The target is the NlpC/P60 domain-containing protein from Ligilactobacillus equi.

Target sequence: MDTASLLAYAQNFIGTPYQWGGSTPAGFDCSGFTQYVFSHFGKNIGRTTYQQQYAGTRISVDQAQPGDLLFWGDSPYHVAIYLGNGQYISAPTYGQTVSIQSMAYYYPSFAVRVN

Starting minibinder sequence: GEEEEEGEEGEEIEKMIKKAIEMILYLVEIIAKKGAAELLNLYYAEMDRFHRYAARNRSKARRVLRERLREEGLSEYQREFLKELLFQV

This is the structural model for those sequences.
Amino acid sequence: MDTASLLAYAQNFIGTPYQWGGSTPAGFDCSGFTQYVFSHFGKNIGRTTYQQQYAGTRISVDQAQPGDLLFWGDSPYHVAIYLGNGQYISAPTYGQTVSIQSMAYYYPSFAVRVN
Amino acid sequence: GEEEEEGEEGEEIEKMIKKAIEMILYLVEIIAKKGAAELLNLYYAEMDRFHRYAARNRSKARRVLRERLREEGLSEYQREFLKELLFQV
């Protein structure tokens, strides 16, 4: 899987509205967004944030690399795609759209490198 | 079955869960209706607090969420958010 292509693809969806249960470009929730992006590259990471934590190798956040999944909570409740340099892309919550945020304001709990 | 204890510690955990839920409901309403992206960091902090308390007693967290869903005064955004939160717990 080519990381640069994955990140470019993910960024095409900036502006897509958050929608709970959403897994298409009509609207995404957090894990629906990550699932949609990774499935385009042949990776089935699962539908829910809980399932996606098992899609690869668990890594500490300070060792995360661009393209890794970032998770908030030990039993995770939110997931994003790491862009590098402390930035990630996610579908955040109601009233928001897929966008880039900084983890400097709220640090993730762990990362996963997708197999 | 998954509840273990009712007592002073259990009441304090329940109070903390309820407090976190109310703060999150307040934040999600503002974020959803006014697009106040600057509040996302506070939202994530309160979500983390909620999930840390919930992990200590999932049955109590689920019960508190179900009871809150039956109460009046929730906006559509708040109601949908609570359903999502209950699914996560």
């Amino acid at each position: 899987m080519d990381t640069a292509s994955l990140l470019a693809y993910a960024q095409n969806f900036i502006g897509t509205p958050y929608q709970w249960g959403g897994s298409t470009p009509a609207g995404f929730d957090c894990s629906g967004f990550t699932q949609y992006v990774f499935s385009h590259f042949g990776k089935n990471i699962g539908r829910t944030t809980y399932q996606q934590q098992y899609a690869g190798t668990r890594i500490s956040v300070d060792q995360a690399q661009p393209g890794d999944l970032l998770f908030w909570g030990d039993s995770p409740y939110h997931v994003a795609i790491y862009l590098g340099n402390g930035q990630y892309i996610s579908a955040p919550t109601y009233g928001q759209t897929v966008s880039i945020q900084s983890m400097a304001y709220y640090y993730p709990s762990f990362a996963v490198r997708v197999n | 079955g998954e509840e273990e204890e009712e007592g002073e510690e259990g009441e304090e955990i329940e109070k903390m869960i309820k407090k976190a839920i109310e703060m999150i409901l307040y934040l999600v309403e503002i974020i959803a209706k006014k697009g106040a992206a600057e509040l996302l960091n506070l939202y994530y902090a309160e979500m983390d607090r909620f999930h840390r308390y919930a992990a200590r007693n999932r049955s109590k967290a689920r019960r508190v969420l179900r009871e809150r869903l039956r109460e009046e005064g929730l906006s559509e955004y708040q109601r949908e958010f609570l359903k999502e939160l209950l699914f996560q717990v």

Every structure and every effect on binding described here is a computational prediction, not a measurement.

## Variant 1: Ala32Gln, Gly35Asn, Ala37Arg and Glu84Leu

For binding to the target, Ala32Gln, Gly35Asn, Ala37Arg and Glu84Leu together are predicted to be very harmful, so the starting design remains the baseline. Originally, binder Ala32 rests against target Tyr94, and binder Gly35 and Ala37 graze target Gln96. Binder Glu84 hydrogen-bonds to target Tyr18 and Tyr94, which leucine's side chain cannot do. That may contribute, but the variant has no reliable docked arrangement, and no single mutation can be blamed.

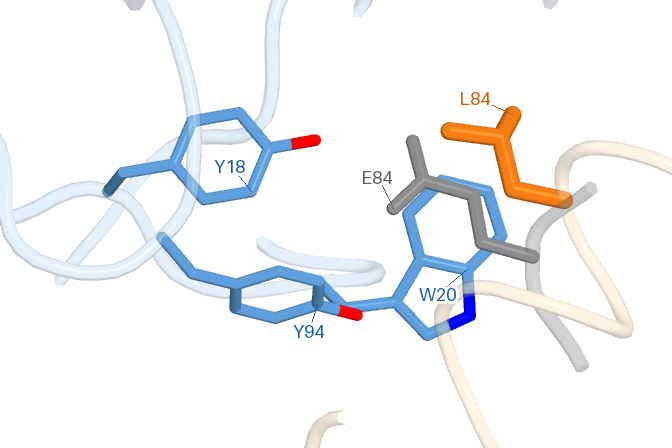
Glu84Leu near target Tyr18, Trp20 and Tyr94, with the old side chain in gray, the new one in orange and target residues in blue. Each close-up shows one of several predicted models, with close polar atoms joined by dashes; some don't hold up in repeat predictions, and the text doesn't count them.

## Variant 2: Ala32Pro

The Ala32Pro variant is predicted to bind far less strongly than the baseline. Alanine, in the binder's first helix, touches target Tyr94, whereas the proline version cannot be placed with confidence. Proline lacks the backbone NH that a helix uses for hydrogen bonding, so it may distort this contact point.

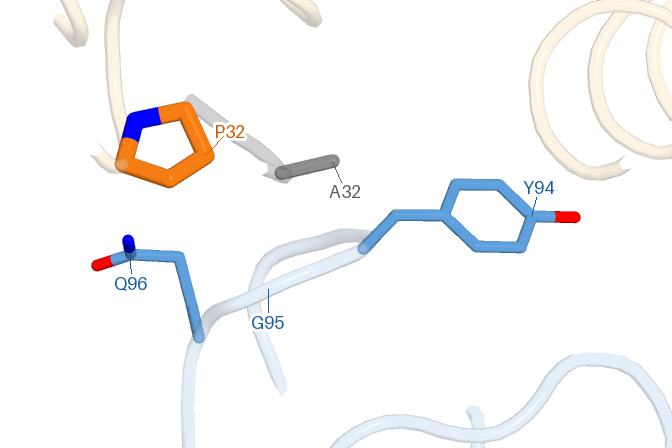
Ala32Pro laid onto the baseline's pose, with target Tyr94, Gly95 and Gln96.

## Variant 3: Tyr43Met and Asp48Phe

The prediction classes Tyr43Met with Asp48Phe as strongly affinity-reducing. In the binder's second helix, Tyr43 hydrogen-bonds to target Thr93, and Asp48 to target Tyr106. Greasy replacements are poorly suited to those polar roles, which may be why no convincing complex emerges, though their separate effects are unknown.

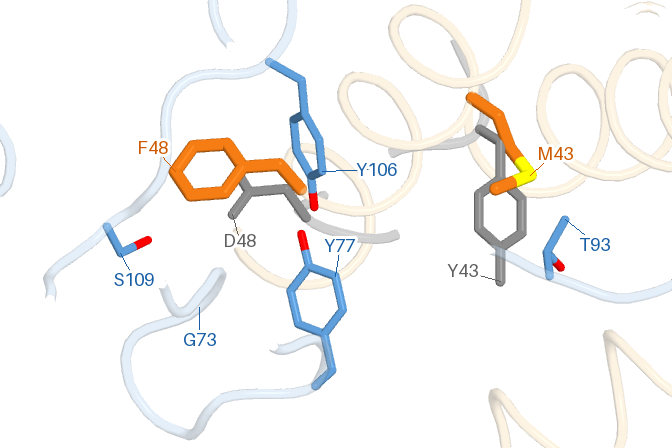
Asp48Phe and Tyr43Met with target Gly73, Tyr77, Thr93, Tyr106 and Ser109.

## Variant 4: Ala32Phe

Computed against the baseline, Ala32Phe is strongly negative for binding. A large ring replaces the methyl group beside target Tyr94, and the binder's placement again becomes uncertain. Taken with proline, and the earlier combination containing glutamine, this suggests that binder position 32 needs a small, helix-friendly residue.

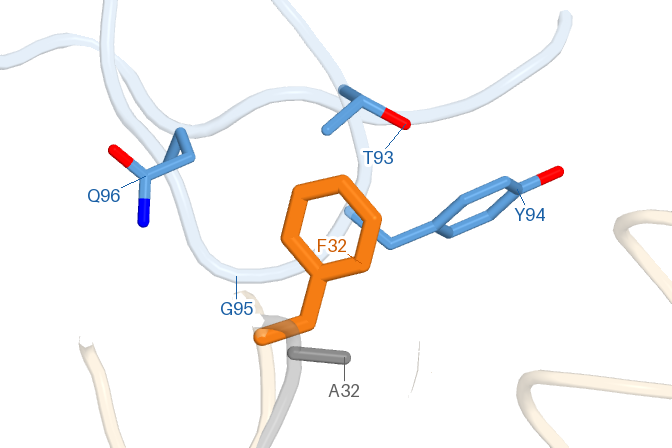
Ala32Phe laid onto the baseline's pose, with target Thr93, Tyr94, Gly95 and Gln96.

## Variant 5: Phe87Thr and Gln88Leu

For predicted binding, Phe87Thr with Gln88Leu is inconsequential, and the baseline stays. In the binder's fourth helix, Phe87 leans on target Trp20, which threonine hardly reaches. Binder Gln88 hydrogen-bonds to the backbone of target Tyr77, while leucine simply rests against that residue. Either the old contacts are dispensable or the new packing offsets their loss.

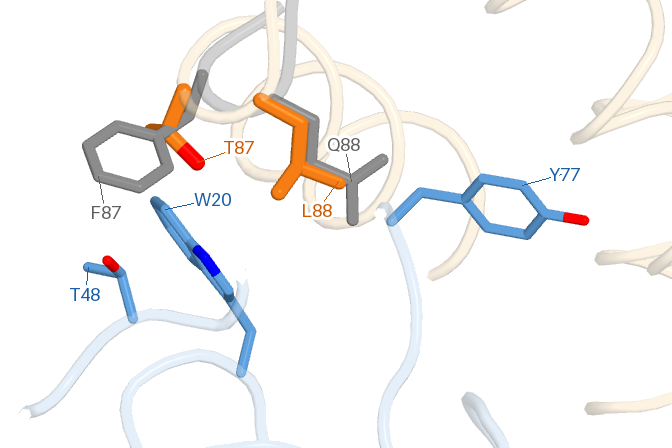
Gln88Leu and Phe87Thr with target Trp20, Thr48 and Tyr77.

## Variant 6: Lys83Tyr

The Lys83Tyr variant is expected to bind about as strongly as the baseline and is not kept. From the binder's fourth helix, both lysine and tyrosine lie against target Trp20. An aromatic ring apparently offers little here beyond what lysine's hydrocarbon stretch supplies.

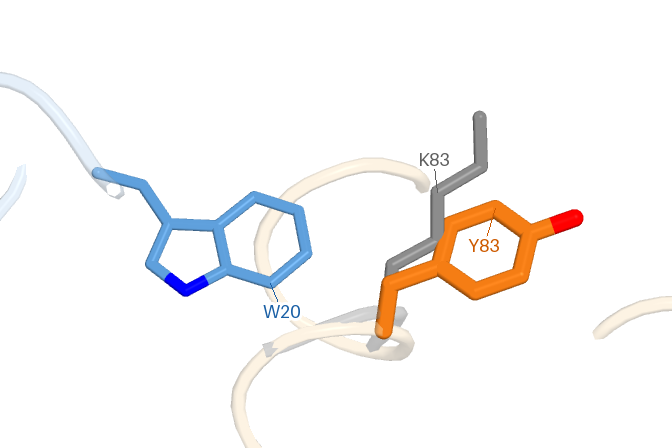
Lys83Tyr with target Trp20.

## Variant 7: Asn41Ala and Tyr44Phe

Asn41Ala with Tyr44Phe is classed as strongly affinity-enhancing in the prediction and becomes the baseline. Both sit in the binder's second helix, where Ala41 keeps asparagine's contact with target Tyr105. Binder Phe44 gives up tyrosine's hydrogen bond to target His78, but still nestles against target His78 and Tyr106 and keeps a backbone hydrogen bond with target Tyr77. It also gains contact with target Pro92.

This ring-rich patch may prefer less polar partners, since burying a polar group costs it its bonds to water. The credit, however, belongs to the pair.

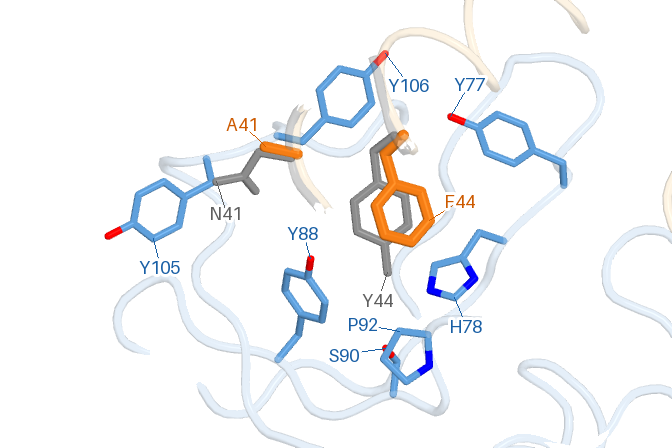
Tyr44Phe and Asn41Ala with target Tyr77, His78, Pro92, Tyr105 and Tyr106.

## Variant 8: Ala36Met, Ala45Phe, His51Asn and Glu84Asp

Against the new baseline, the computed effect of Ala36Met, Ala45Phe, His51Asn and Glu84Asp is strongly negative for binding. Binder loop position 36 still only brushes target Gln96, binder Phe45 makes fuller contact with target Tyr106, and binder Asn51 stays against target Tyr77.

Binder Asp84 hydrogen-bonds to target Trp20 in place of target Tyr18 and Tyr94, perhaps because it is too short to reach them. Other contacts also disappear, including the backbone hydrogen bond between binder Asp48 and target Tyr77, so the damage may have several sources.

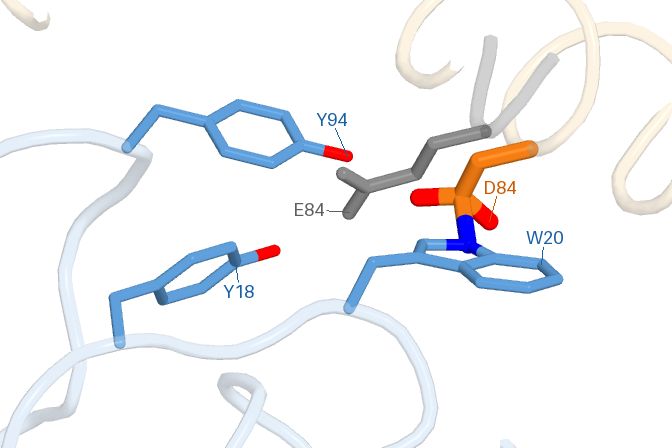
Glu84Asp with target Tyr18, Trp20 and Tyr94.

## Variant 9: Ala41Leu, Met47Tyr, His51Val and Glu84Tyr

For binding, Ala41Leu, Met47Tyr, His51Val and Glu84Tyr are modelled as very harmful. In the baseline, binder Ala41 meets target Tyr105, and binder Met47 and His51 lie against target Tyr77. Added bulk could crowd these sites, and tyrosine may not reproduce the hydrogen bonds of binder Glu84. Without a dependable model of the new complex, these remain guesses.

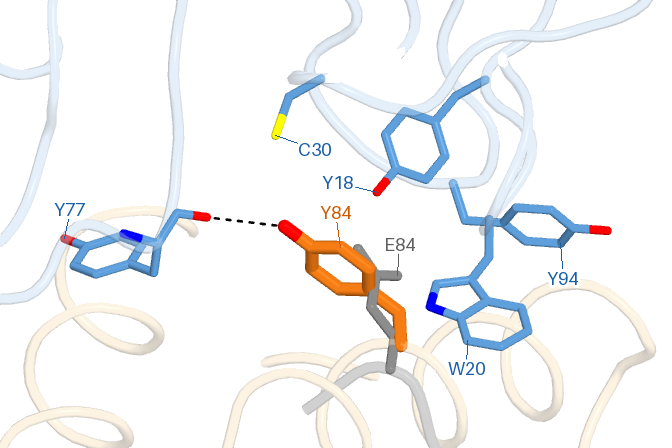
Glu84Tyr with target Tyr18, Trp20, Cys30, Tyr77 and Tyr94.

## Variant 10: Val28Glu, Phe44Val, Glu80Asp and Glu84Arg

The variant carrying Val28Glu, Phe44Val, Glu80Asp and Glu84Arg is predicted to bind much less strongly than the baseline. Binder Val28, Glu80 and Glu84 all touch target Tyr94, so the charges and shapes around that ring change just as binder position 44 loses its aromatic group. Any of this could matter, and the resulting complex is too uncertain to show which does.

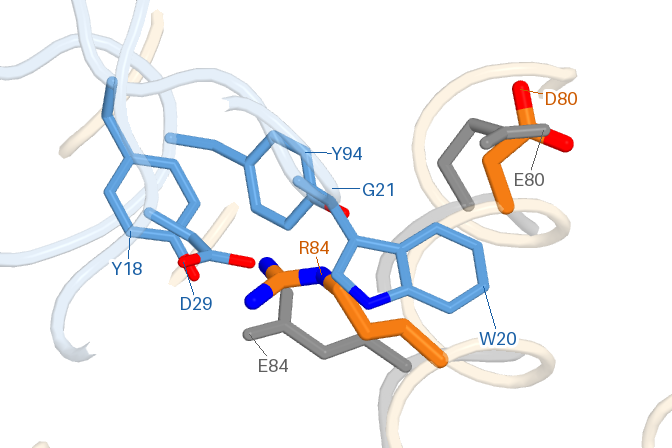
Glu84Arg and Glu80Asp laid onto the baseline's pose, with target Tyr18, Trp20, Gly21, Asp29 and Tyr94.

## Variant 11: Glu80Arg

Glu80Arg is predicted to be affinity-reducing. In the binder's fourth helix, glutamate lies against target Tyr94 and shares a backbone hydrogen bond with it, whereas arginine only skims it. Contacts also vanish between binder Asp48 and target Tyr77, binder Arg58 and target Ser75, and binder Lys83 and target Trp20. The longer, oppositely charged side chain may shift how the whole binder sits.

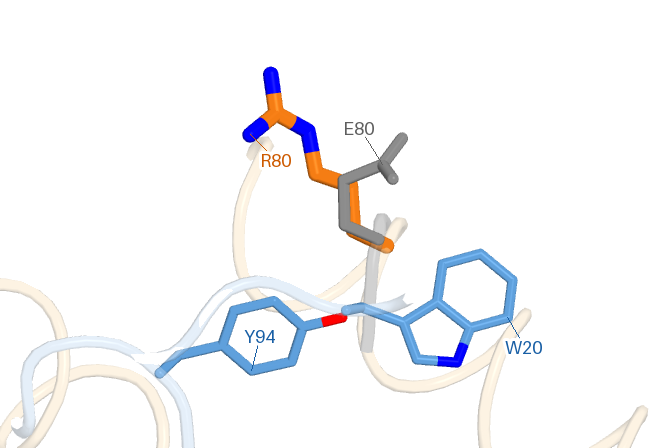
Glu80Arg with target Trp20 and Tyr94.

## Variant 12: Phe81Met

Computed against the baseline, Phe81Met is positive for binding and is carried forward. Both side chains press against target Tyr94 from the binder's fourth helix, and the variant loses the hydrogen bond from binder Arg58 to target Ser75. Flexible methionine may fit the tyrosine more comfortably, but the contacts alone do not explain the gain.

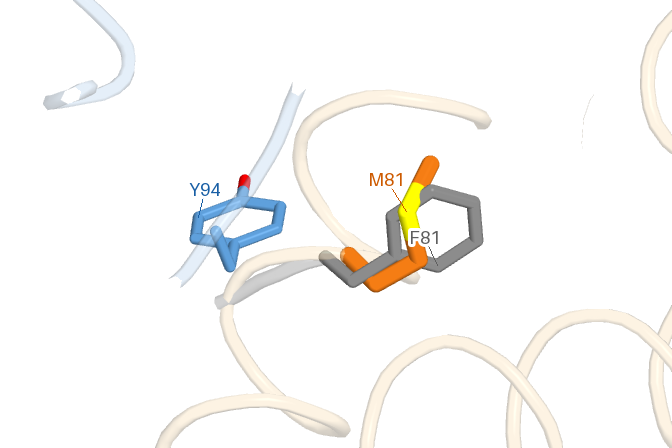
Phe81Met with target Tyr94.

## Variant 13: Glu38Ile and Ala41Gly

For predicted binding, Glu38Ile with Ala41Gly makes little difference, and the baseline is unchanged. Binder position 38 has no lasting contact with the target either way. Binder Gly41 only grazes target Tyr105 and Tyr106, where alanine sat against Tyr105. Binder Leu40 also parts from target Gln96, and binder Phe44 from target Pro92, so these contacts appear expendable.

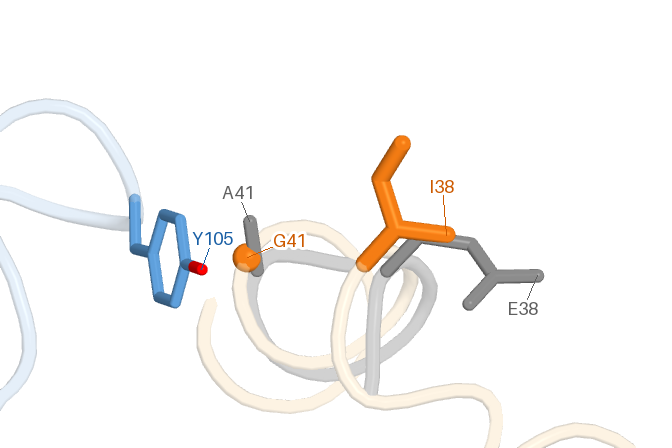
Ala41Gly and Glu38Ile with target Tyr105.

## Variant 14: Ile31Leu

The Ile31Leu variant is modelled as binding about as strongly as the baseline and is not adopted. In the binder's first helix, isoleucine rests on target Gln96, while leucine makes a backbone hydrogen bond with it. The site seems to accept either of these similarly sized hydrophobic residues.

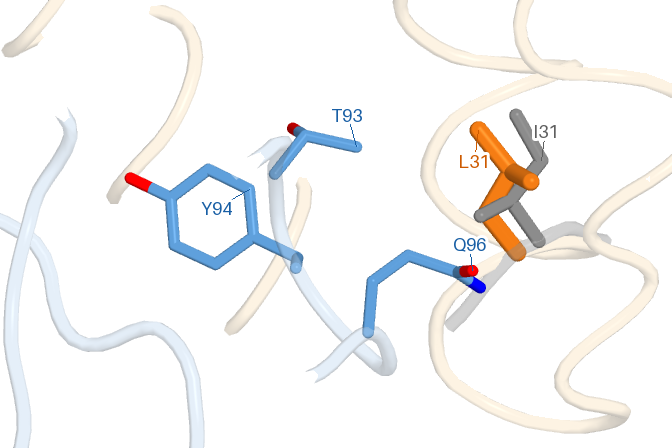
Ile31Leu with target Thr93, Tyr94 and Gln96.

## Variant 15: Phe44Asp and Ala45Val

The prediction classes Phe44Asp with Ala45Val as strongly affinity-reducing. Binder Asp44 still touches target Tyr106 but loses phenylalanine's contacts with target His78 and Pro92. Binder positions 44 and 48 both lose their backbone hydrogen bonds with target Tyr77, and binder Val45 lacks even alanine's light touch on target Tyr106. A small, charged residue in a ring-lined site is the likely problem, although valine's share is not isolated.

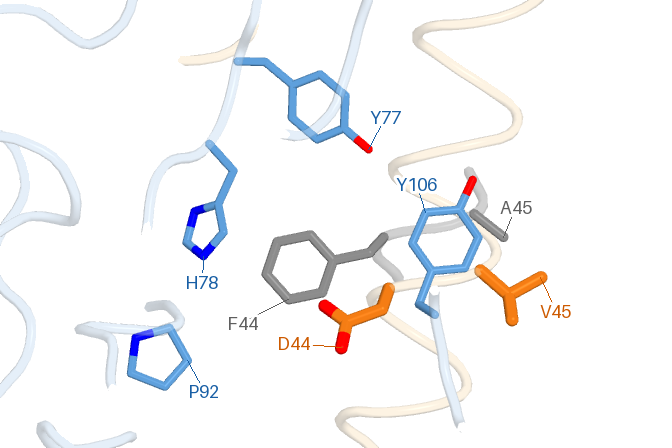
Phe44Asp and Ala45Val with target Tyr77, His78, Pro92 and Tyr106.

## Variant 16: Glu38Ile, Ala41Gly, Glu84Gln and Phe87Asp

The computed outcome of Glu38Ile, Ala41Gly, Glu84Gln and Phe87Asp is positive for binding, and all four enter the baseline. The first two behave as in variant 13, where they were neutral, which points to the latter pair or to the combination.

Binder Gln84 has glutamate's reach without its charge. It keeps the hydrogen bonds to target Tyr18 and Tyr94, stays against target Trp20 and adds packing with Tyr94. Binder Asp87 gives up phenylalanine's contact with target Thr48 but hydrogen-bonds to target Trp20, whose ring NH suits a carboxylate. Elsewhere, binder Gln88 gains contact with Trp20 as binder Lys83 loses it, and the binder's own Tyr77 reaches target Gly95.

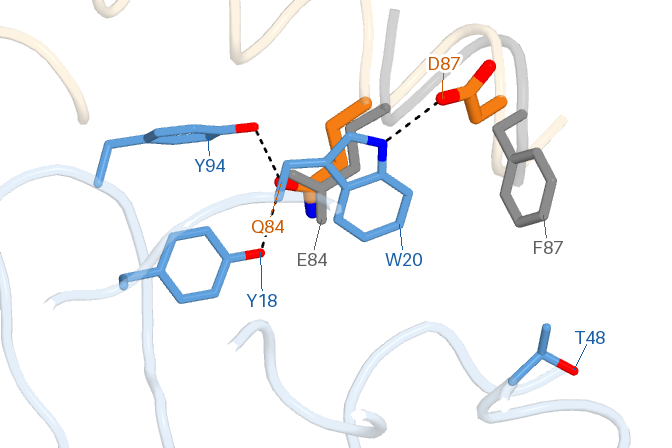
Glu84Gln and Phe87Asp with target Tyr18, Trp20, Thr48 and Tyr94.

## Variant 17: Leu40Gly

For binding to the target, Leu40Gly is predicted to be harmful and is not kept. Leucine, in the binder's second helix, sits against target Pro92, while glycine makes no persistent contact. New contacts from binder Ala37 to target Tyr105 and from binder Phe44 to target Trp72 apparently do not compensate. Lost hydrophobic packing and a looser helix are both plausible causes.

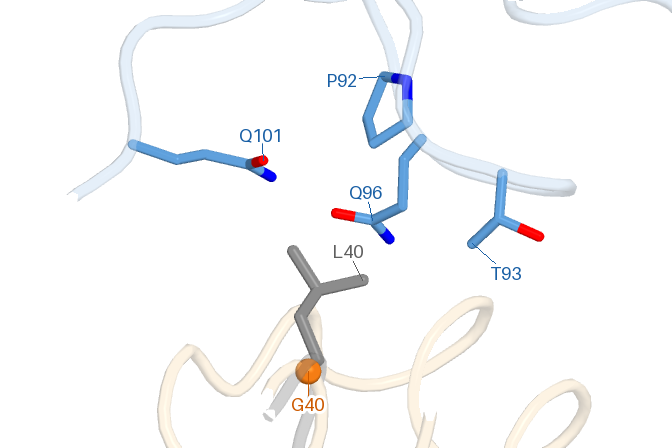
Leu40Gly with target Pro92, Thr93, Gln96 and Gln101.

## What the predictions favor

The best design is variant 16, which has a confidently modelled interface and is predicted to bind far better than the start. It differs from the starting sequence by Glu38Ile, Asn41Gly, Tyr44Phe, Phe81Met, Glu84Gln and Phe87Asp.

Final sequence: GEEEEEGEEGEEIEKMIKKAIEMILYLVEIIAKKGAAILLGLYFAEMDRFHRYAARNRSKARRVLRERLREEGLSEYQREMLKQLLDQV

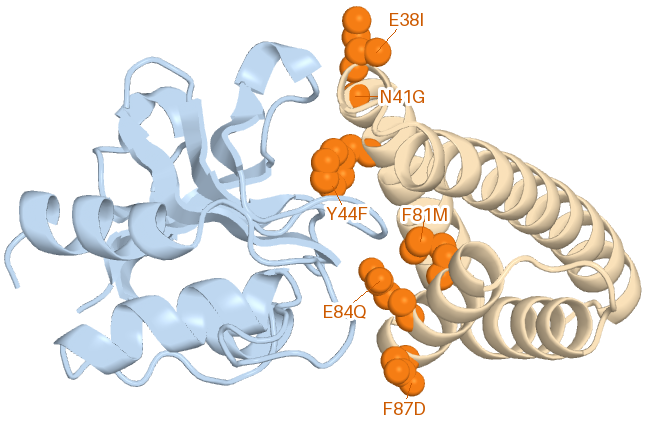
The whole final complex, with the target in pale blue, the binder in pale orange and side chains that differ from the start as orange spheres.

Around target Tyr94, the predictions favor a close fit from binder Val28, Tyr77, Glu80 and Met81, with a small alanine at position 32. Binder position 84 appears to need a polar side chain of glutamine's or glutamate's length to hydrogen-bond with target Tyr18 and Tyr94. Binder positions 83 and 87, near target Trp20, are more tolerant, with Asp87 offering a hydrogen bond.

Along the binder's second helix, the favored pattern is phenylalanine at 44 against target His78 and Tyr106, leucine at 40 against target Pro92, and a small residue at 41. Binder Tyr43 and Asp48 supply hydrogen bonds to target Thr93 and Tyr106, while binder Met47 and His51 cover target Tyr77.

In the binder, the predictions argue directly against proline or phenylalanine at 32, glycine at 40 and arginine at 80. They also disfavor valine or aspartate at 44, hydrophobic replacements at 43 and 48, and leucine, aspartate, tyrosine or arginine at 84, though that evidence comes only from combined mutations.